Biochemist: The target is a RiboL-PSP-HEPN domain-containing protein, possibly just one domain of it: MSKKLITKNHKYLENSIEDIIKYGIEIISFKSIESKILPLKEKSIIIEGLLLRACAIWEKFLETEVVYLVNIDRSKLMKEFEISSNRSLNLNIIKAILFSNKYRDFHDIERSKSFFKRYIVDDYNLFSKLTSEQINKIKMVYKLRNYLAHYSEFSKKLLLTEYRQTYNYSKFLEPGKFLIKNNGTHFENLIHNFCLISATMERYLK

The starting binder is a nanobody, numbered sequentially along its chain: DVQLQASGGGSVQAGGSLRLSCVASQNISRFSLMGWYRQVPGSQRERVALIDRTESVPAGSVEGRFTISRDNAKNSIYLQMNNLKPEDSAVYYCRAFSSGYYWGQGTQVTVSS

A model of the two together, with the target as the first chain:
Amino acid sequence: MSKKLITKNHKYLENSIEDIIKYGIEIISFKSIESKILPLKEKSIIIEGLLLRACAIWEKFLETEVVYLVNIDRSKLMKEFEISSNRSLNLNIIKAILFSNKYRDFHDIERSKSFFKRYIVDDYNLFSKLTSEQINKIKMVYKLRNYLAHYSEFSKKLLLTEYRQTYNYSKFLEPGKFLIKNNGTHFENLIHNFCLISATMERYLK
Amino acid sequence: DVQLQASGGGSVQAGGSLRLSCVASQNISRFSLMGWYRQVPGSQRERVALIDRTESVPAGSVEGRFTISRDNAKNSIYLQMNNLKPEDSAVYYCRAFSSGYYWGQGTQVTVSS
Repeated sequence: MSKKLITKNHKYLENSIEDIIKYGIEIISFKSIESKILPLKEKSIIIEGLLLRACAIWEKFLETEVVYLVNIDRSKLMKEFEISSNRSLNLNIIKAILFSNKYRDFHDIERSKSFFKRYIVDDYNLFSKLTSEQINKIKMVYKLRNYLAHYSEFSKKLLLTEYRQTYNYSKFLEPGKFLIKNNGTHFENLIHNFCLISATMERYLK
Repeated sequence: DVQLQASGGGSVQAGGSLRLSCVASQNISRFSLMGWYRQVPGSQRERVALIDRTESVPAGSVEGRFTISRDNAKNSIYLQMNNLKPEDSAVYYCRAFSSGYYWGQGTQVTVSS
């Protein structure tokens, strides 16, 4: 039962990400019938919005995934909250225990890993199966998202450091301009990673 | 438009091997993600393996038996299928994930017990 629910969660993520990439590619290459080209500024704003949407979908995916994975083997949840009887738990109660009054920060990889490890037995901790390359791409998406959410000097500095170290760009690029570069190559590479992550996690569900 | 040509299907006995090829009409280095899917009549297509520019991920049901690979010089991706089982019988499709989401025509794989 829970494995079917997990499969549905992964299909929702993959389908949503495929739509985001489709729309992003269309915007990046947009030409009207009347040869009107969408200006770079408008393309940039829309692509930034699509990145933010992908982050929201990913956060919802992780929230849902944790609940379903805990439900497969409830032993860590029951130990953490000193619950003596399995009969007092269902999916809604598990969700309430995990999320009702807690700050949920799935925009930080190390906190996400710790959250999964705390409540999910090792055999079902699918988050632990991600590769370094997959994790690094998520971290890049988070840096772009954090700058777009705050426009702070701190988030700008973190993003610029990553531009220099990973992409060899010496100057700061607004996230939309970065994502659009080379006909959307950075946008595609970063956002398709969620599909690859989904496949990686499902590989271990069998 | 991008055209994908899948080939290499056929009939094989259980335990056998096949290698599927998918040739693109354009340079595949432009595609960030490609993959193989399969379909039996009356079912939805299922993901068999994905490959991006750096990493490949087989589905759990075929892990250890199937390997996806990419050859940019030949504009091709491949699916090496080993230790084939009757449940692997399906039409296999290749796919490119870029502008327009391109599917190849299918190639039939039939595994007899």

Where do they meet?

Structural biologist: On a mostly helical face of the target. Its Leu196 and Ala199 form a nonpolar patch beside His192, surrounded by charged residues including Glu14, Glu18, Glu133, Lys137, Glu188, Glu202 and Arg203. The nanobody uses all three CDR loops and some framework, notably Arg47, which pairs with the target's Glu14 and Glu202. Every structure and binding change here is a computational prediction rather than an observation.

Biochemist: The starting design is the current lead. What does E55R do to it?

Structural biologist: Glu55 in CDR2 hydrogen-bonds to the target's Thr131 and rests against Glu133. The mutant ranks far lower. It has no reliable pose, so its contacts are unknown, but a long, positive side chain may fit poorly near the target's Arg203.

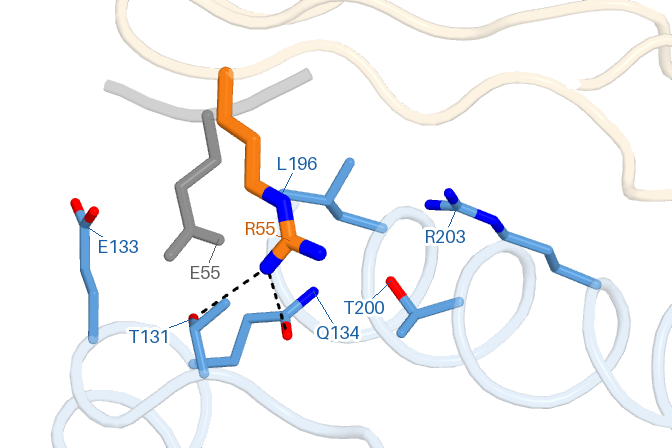
E55R near the target's Thr131, Glu133 and Arg203, with the old side chain gray, the new one orange and target residues blue. Only one of the repeated predictions is pictured each time, with dashes for its possible hydrogen bonds; the text goes by what most predictions agree on, which may be fewer bonds.

Biochemist: What about L50A?

Structural biologist: Leu50, also in CDR2, only grazes the target's Cys195, Leu196 and Ala199. Alanine is far inferior by the score, and the model cannot place the binder with confidence. Light as its contacts are, leucine may fill space over that patch or support the binder's own fold.

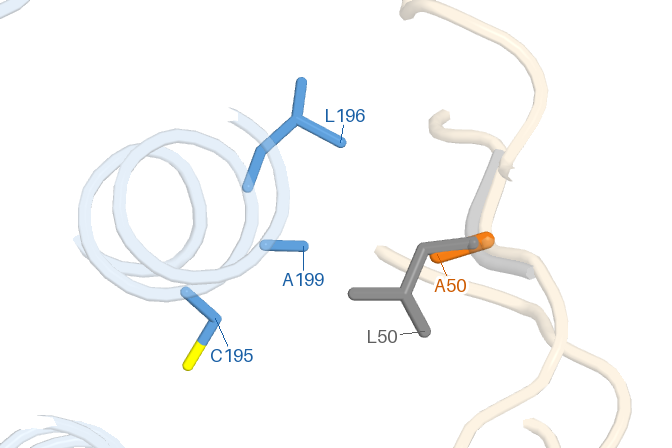
L50A laid onto the earlier pose, beside the target's Cys195, Leu196 and Ala199.

Biochemist: And E55Q/V57T/F97Y?

Structural biologist: Besides Glu55 at the target's Thr131, this alters CDR2's Val57, which lies on the target's Leu196 and Ala199, and CDR3's Phe97, against its Glu18 and His192. The mutant ranks much lower, with an uncertain pose. Adding hydroxyls to two nonpolar contacts could be costly, but no single change can be blamed.

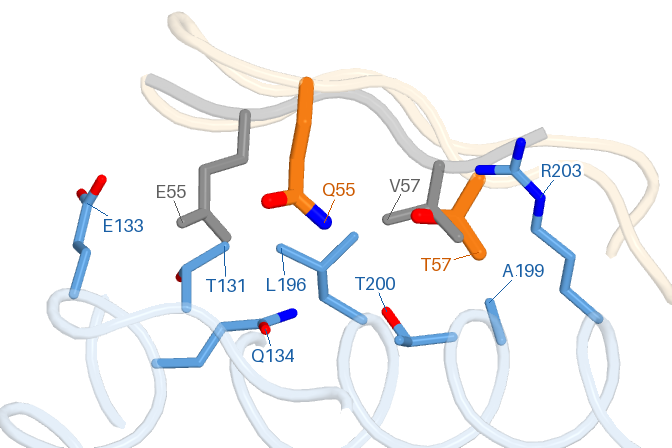
E55Q and V57T near the target's Thr131, Glu133, Leu196 and Ala199.

Biochemist: How does T54N/R95Y/S98Y fare?

Structural biologist: Thr54 in CDR2 brushes the target's Glu133 and Lys137. In CDR3, Arg95 forms a salt bridge with the target's Glu18, while Ser98 skims its Ile25 and Glu188. By the score this is far inferior, and no dependable pose emerges. Tyrosine cannot keep the salt bridge, which is one possible cause among the three changes.

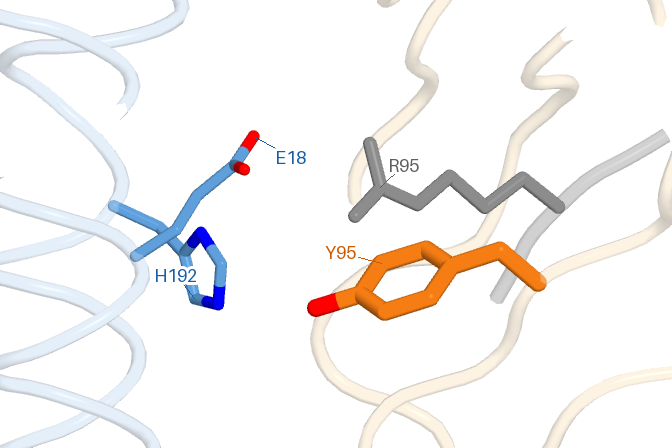
R95Y beside the target's Glu18 and His192.

Biochemist: What happens with S32Y/L50W/F97E?

Structural biologist: Ser32 in CDR1 hydrogen-bonds to the target's His192 and leans on Glu188. Leu50 borders the nonpolar patch, and Phe97 meets the target's Glu18 and His192. The mutant ranks far below the current lead and cannot be placed reliably. Two large rings may crowd the interface, and Glu97 would bring negative charge toward target glutamates, though these effects cannot be separated.

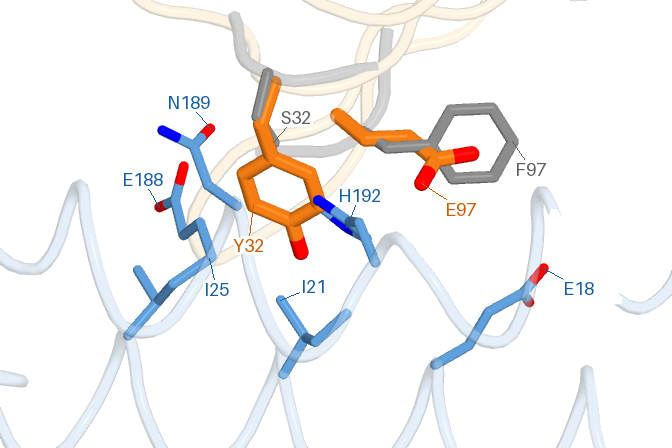
S32Y and F97E laid onto the earlier pose, near the target's Glu18, Glu188 and His192.

Biochemist: What does E55L give?

Structural biologist: It removes the glutamate that contacts the target's Thr131 and Glu133, and it ranks about level with the current lead, which stays. The binder shifts, leaving Leu55 in slight contact with the target's Thr131, Thr200 and Arg203. The binder's Asp52 loses its salt bridge to the target's Lys137 and ends up near the like-charged Glu133. The contacts don't explain why those losses cost so little.

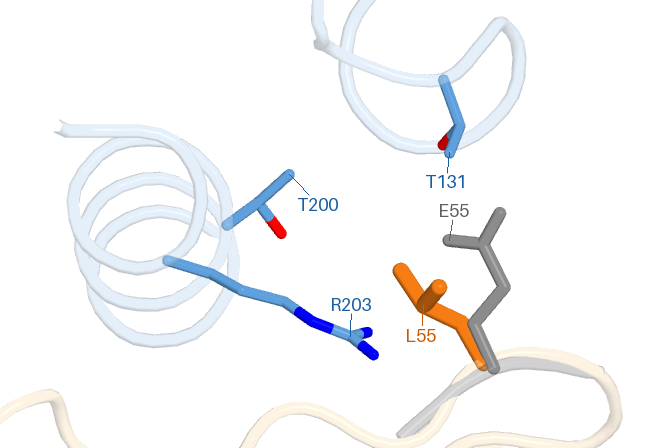
E55L with the old binder laid onto the new pose, near the target's Thr131, Thr200 and Arg203.

Biochemist: And R95E?

Structural biologist: Arg95 is the binder's salt-bridge partner for the target's Glu18. Reversing its charge makes the mutant far inferior by the score. There is no trustworthy pose to inspect, but an attraction has probably become a repulsion between two carboxylates.

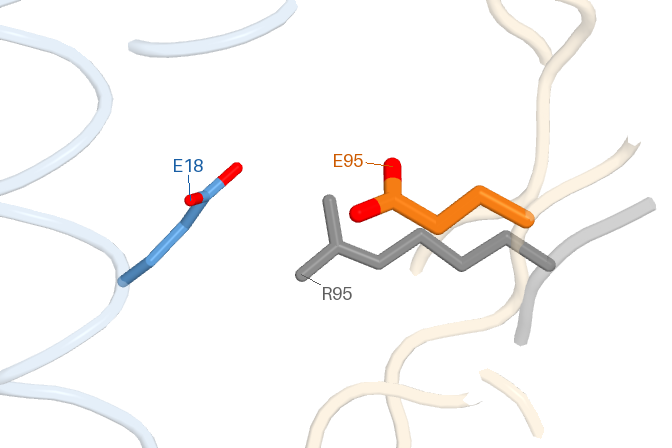
R95E beside the target's Glu18.

Biochemist: How about L50Q?

Structural biologist: Leu50 lightly touches the target's Cys195, Leu196 and Ala199. With glutamine the design ranks much lower, and its placement is uncertain. Glutamine is roughly leucine's size but polar, so together with the alanine result this suggests that the position needs both bulk and nonpolar character.

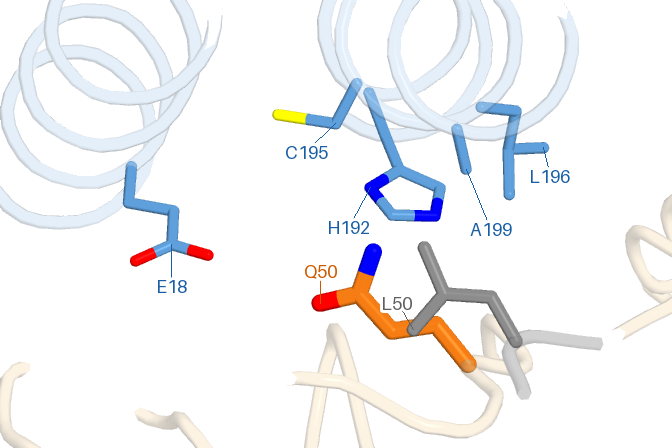
L50Q near the target's Cys195, Leu196 and Ala199.

Biochemist: What comes of D52E?

Structural biologist: Asp52 in CDR2 pairs with the target's Lys137. The mutant ranks far lower, without a credible pose. Since the charge is unchanged, the likely trouble is length: an extra methylene may misplace the carboxylate or crowd the loop.

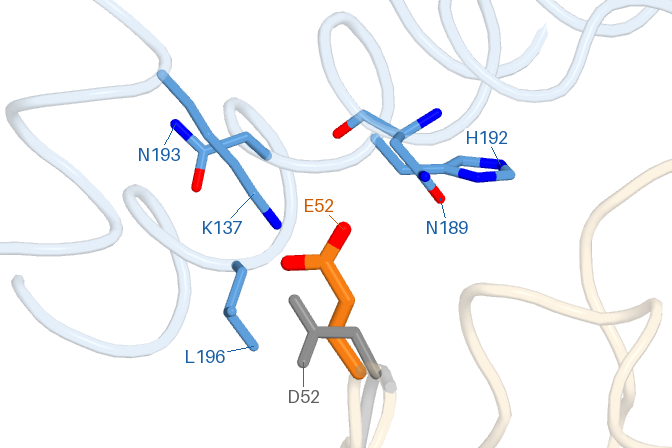
D52E laid onto the earlier pose, near the target's Lys137, Asn189 and Leu196.

Biochemist: And S99G?

Structural biologist: Ser99 in CDR3 makes only glancing contact with the target's Ile25. This mutant is far superior by the score and becomes the current lead. Gly99 still just grazes Ile25, but the whole binder shifts. Its Ser32 gains a hydrogen bond to the target's Glu188, Arg47 settles against the target's Glu14, and Leu50 against Cys195. In exchange, Glu55 loses its bond to the target's Thr131 and Val57 leaves the nonpolar patch. Glycine permits backbone angles that other residues resist, so it may let CDR3 relax and the binder sit differently.

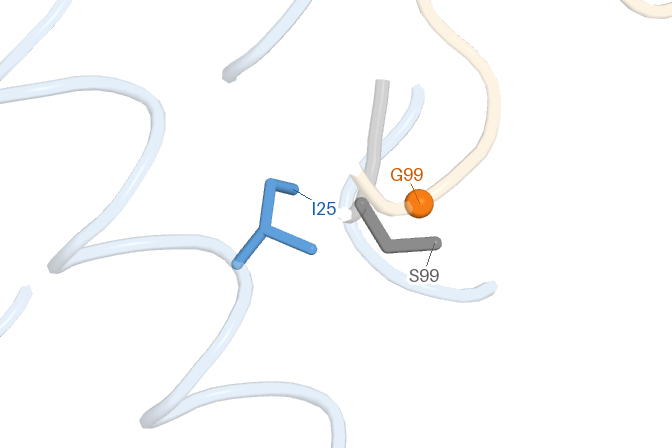
S99G beside the target's Ile25.

Biochemist: With Gly99 carried forward, what does L50M/R95F/G99F do?

Structural biologist: Leu50 now sits firmly on the target's Cys195, Leu196 and Ala199, Arg95 still pairs with its Glu18, and Gly99 skims its Ile25. The mutant ranks far lower, and the pose is unresolved. Losing the salt bridge and the glycine could each matter, so this says little about methionine itself.

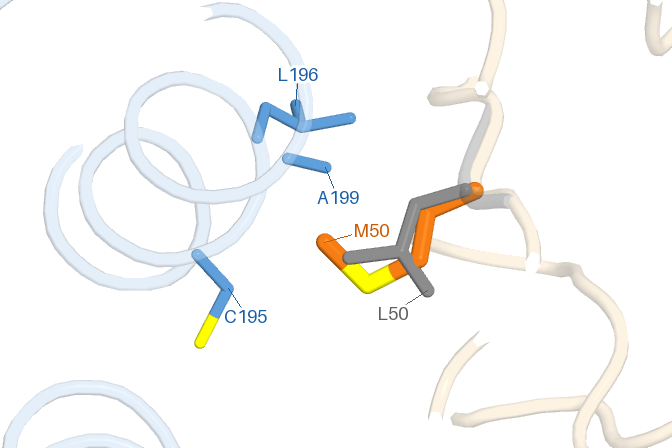
L50M laid onto the earlier pose, beside the target's Cys195, Leu196 and Ala199.

Biochemist: What about L50S/R95Q/G99K?

Structural biologist: The same binder positions change, facing the target's nonpolar patch, Glu18 and Ile25 respectively. The result is much inferior by the score, with no firm placement. Serine gives up nonpolar bulk, glutamine gives up charge and lysine restricts the backbone more than glycine does. Any of these might contribute.

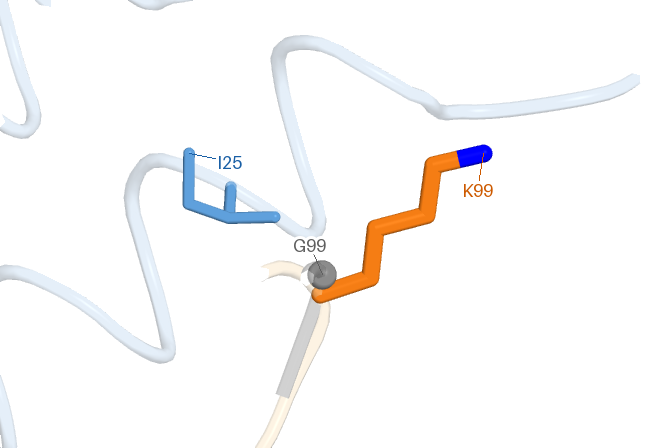
G99K laid onto the earlier pose, beside the target's Ile25.

Biochemist: How does T54S fare?

Structural biologist: In the current lead, Thr54 hydrogen-bonds to the target's Glu133. The ranking is essentially unchanged, so threonine stays. Ser54 makes the same bond, which suggests that the hydroxyl does the work and the methyl group adds little.

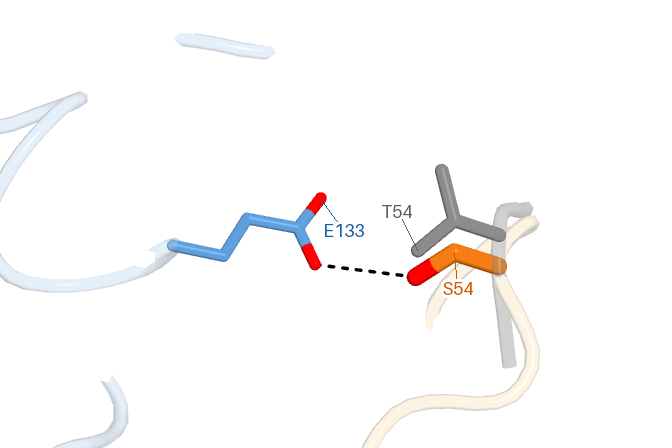
T54S beside the target's Glu133.

Biochemist: And D52Y/R95L/G99N?

Structural biologist: Asp52 here pairs with the target's Lys137 and touches Leu196, but also lies close to the like-charged Glu133. Arg95 holds the target's Glu18, and Gly99 brushes its Ile25. This mutant ranks far lower and has no convincing pose. It removes two salt bridges and the glycine while adding a bulky ring, so the cause cannot be isolated.

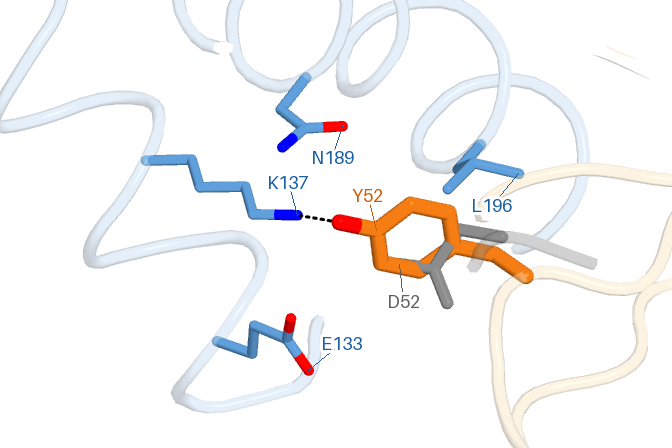
D52Y near the target's Glu133, Lys137 and Leu196.

Biochemist: What happens with L33I/L50W/Y101F?

Structural biologist: Leu33 in CDR1 lies against the target's His192 and Leu196, and Leu50 covers the nonpolar patch. Tyr101 in CDR3 rests on the target's Glu18 and Lys22 and hydrogen-bonds to His192. By the score the mutant is far inferior, and its pose is unreliable. Phenylalanine cannot make that hydrogen bond, tryptophan may be too large, and isoleucine branches differently, but their shares are unknown.

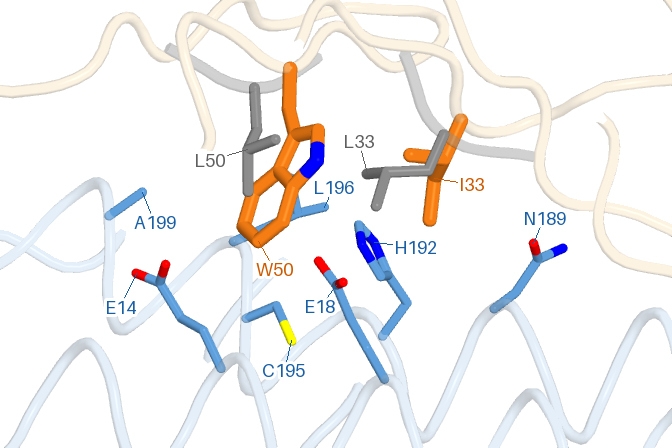
L50W and L33I near the target's His192, Cys195, Leu196 and Ala199.

Biochemist: How about G99D?

Structural biologist: Gly99 has only its faint contact with the target's Ile25. Aspartate ranks far lower. It touches Ile25 just as lightly, but the binder moves. Ser32 loses its bond to the target's Glu188, Leu50 comes off the target's Ala199 and Ala59 off its Leu196. Meanwhile Glu55 and Val57 regain the target's Thr131 and Leu196 respectively. This partly undoes the shift seen with glycine, supporting the idea that position 99 acts through loop shape.

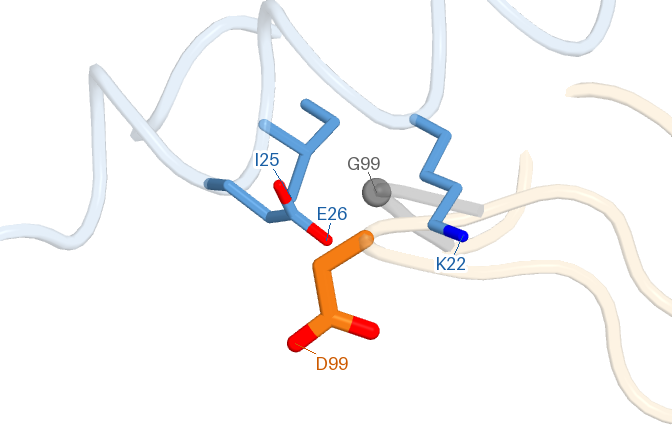
G99D with the old binder laid onto the new pose, near the target's Lys22, Ile25 and Glu26.

Biochemist: What does D52S/S56T/P58D give?

Structural biologist: All three are in CDR2. Asp52 sits between the target's Lys137 and Glu133 and touches Leu196, Ser56 hydrogen-bonds to that same Glu133, and Pro58 has no lasting contact in the current lead. The mutant ranks higher and takes over as the current lead.

Asp58 now lies against the target's Arg203 and forms a salt bridge with it. Ser52 only brushes the target's Leu196, and Thr56 makes no consistent contact. Glu55 bonds to the target's Thr131 again, though near the like-charged Glu133. Arg47 loses its packing against the target's Glu14, and Leu50 against Cys195 and Ala199. The new salt bridge and relief of the repulsion at position 52 may outweigh the losses, but no change is tested alone.

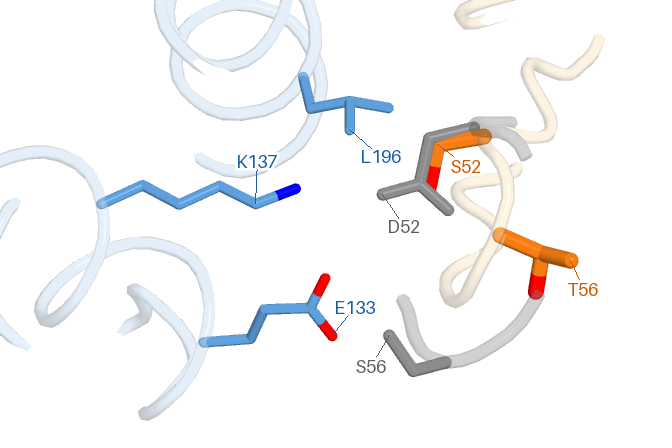
D52S and S56T near the target's Glu133, Lys137 and Leu196.

Biochemist: And E55L on this background?

Structural biologist: Glu55 now hydrogen-bonds to the target's Thr131 and presses against Glu133 and Gln134, despite sharing Glu133's charge. The mutant is far inferior by the score. Leu55 rests on the target's Gln134 and Leu196 but cannot make the hydrogen bond. The same change made little difference to the starting design, so the altered loop may depend more on that polar anchor.

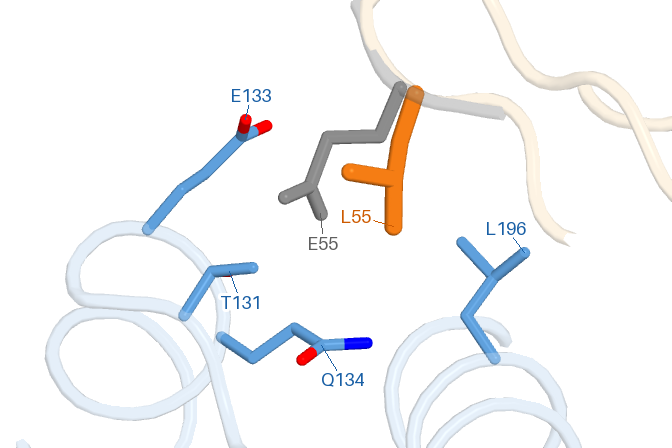
E55L near the target's Thr131, Glu133, Gln134 and Leu196.

Biochemist: Which design is best overall?

Structural biologist: The one carrying D52S/S56T/P58D/S99G. It ranks far higher than the start, and its interface is predicted with confidence: DVQLQASGGGSVQAGGSLRLSCVASQNISRFSLMGWYRQVPGSQRERVALISRTETVDAGSVEGRFTISRDNAKNSIYLQMNNLKPEDSAVYYCRAFSGGYYWGQGTQVTVSS

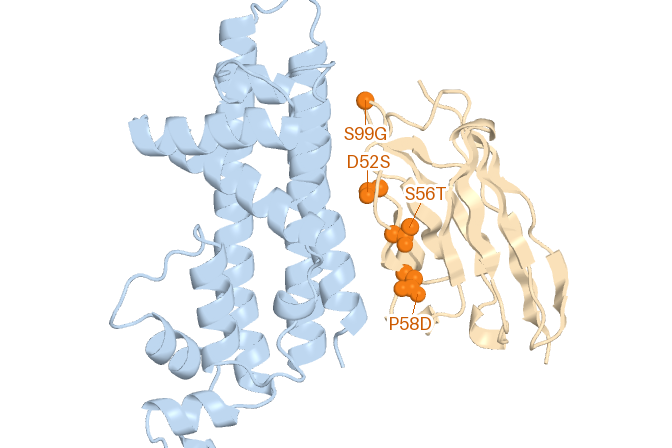
The final complex, with the target pale blue, the binder pale orange and side chains that differ from the start shown as orange spheres.

Biochemist: So what does this target want from a binder?

Structural biologist: The predictions favor a nonpolar center surrounded by matched charges. The binder's Leu33, Leu50 and Val57 cover the target's Leu196 and Ala199, and Phe97 lies across its Ile21, Ile25, Glu188 and His192. Around them, Arg95 pairs with the target's Glu18, Arg47 with its Glu14 and Glu202, and Asp58 with its Arg203. Ser32 and Tyr101 hydrogen-bond to the target's His192, and Ser32 also to Glu188.

In CDR2, the predictions favor a small hydroxyl residue at 54 for the target's Glu133 and, in the final loop, glutamate at 55 for its Thr131. In CDR3 they favor glycine at 99, probably for its backbone freedom. They disfavor shrinking Leu50 or making it polar, reversing the charge at 95, lengthening Asp52 to glutamate, and putting arginine at 55 or aspartate at 99. Support is less direct for residues never changed or changed only in groups, and a change tolerated in one design may be costly in another.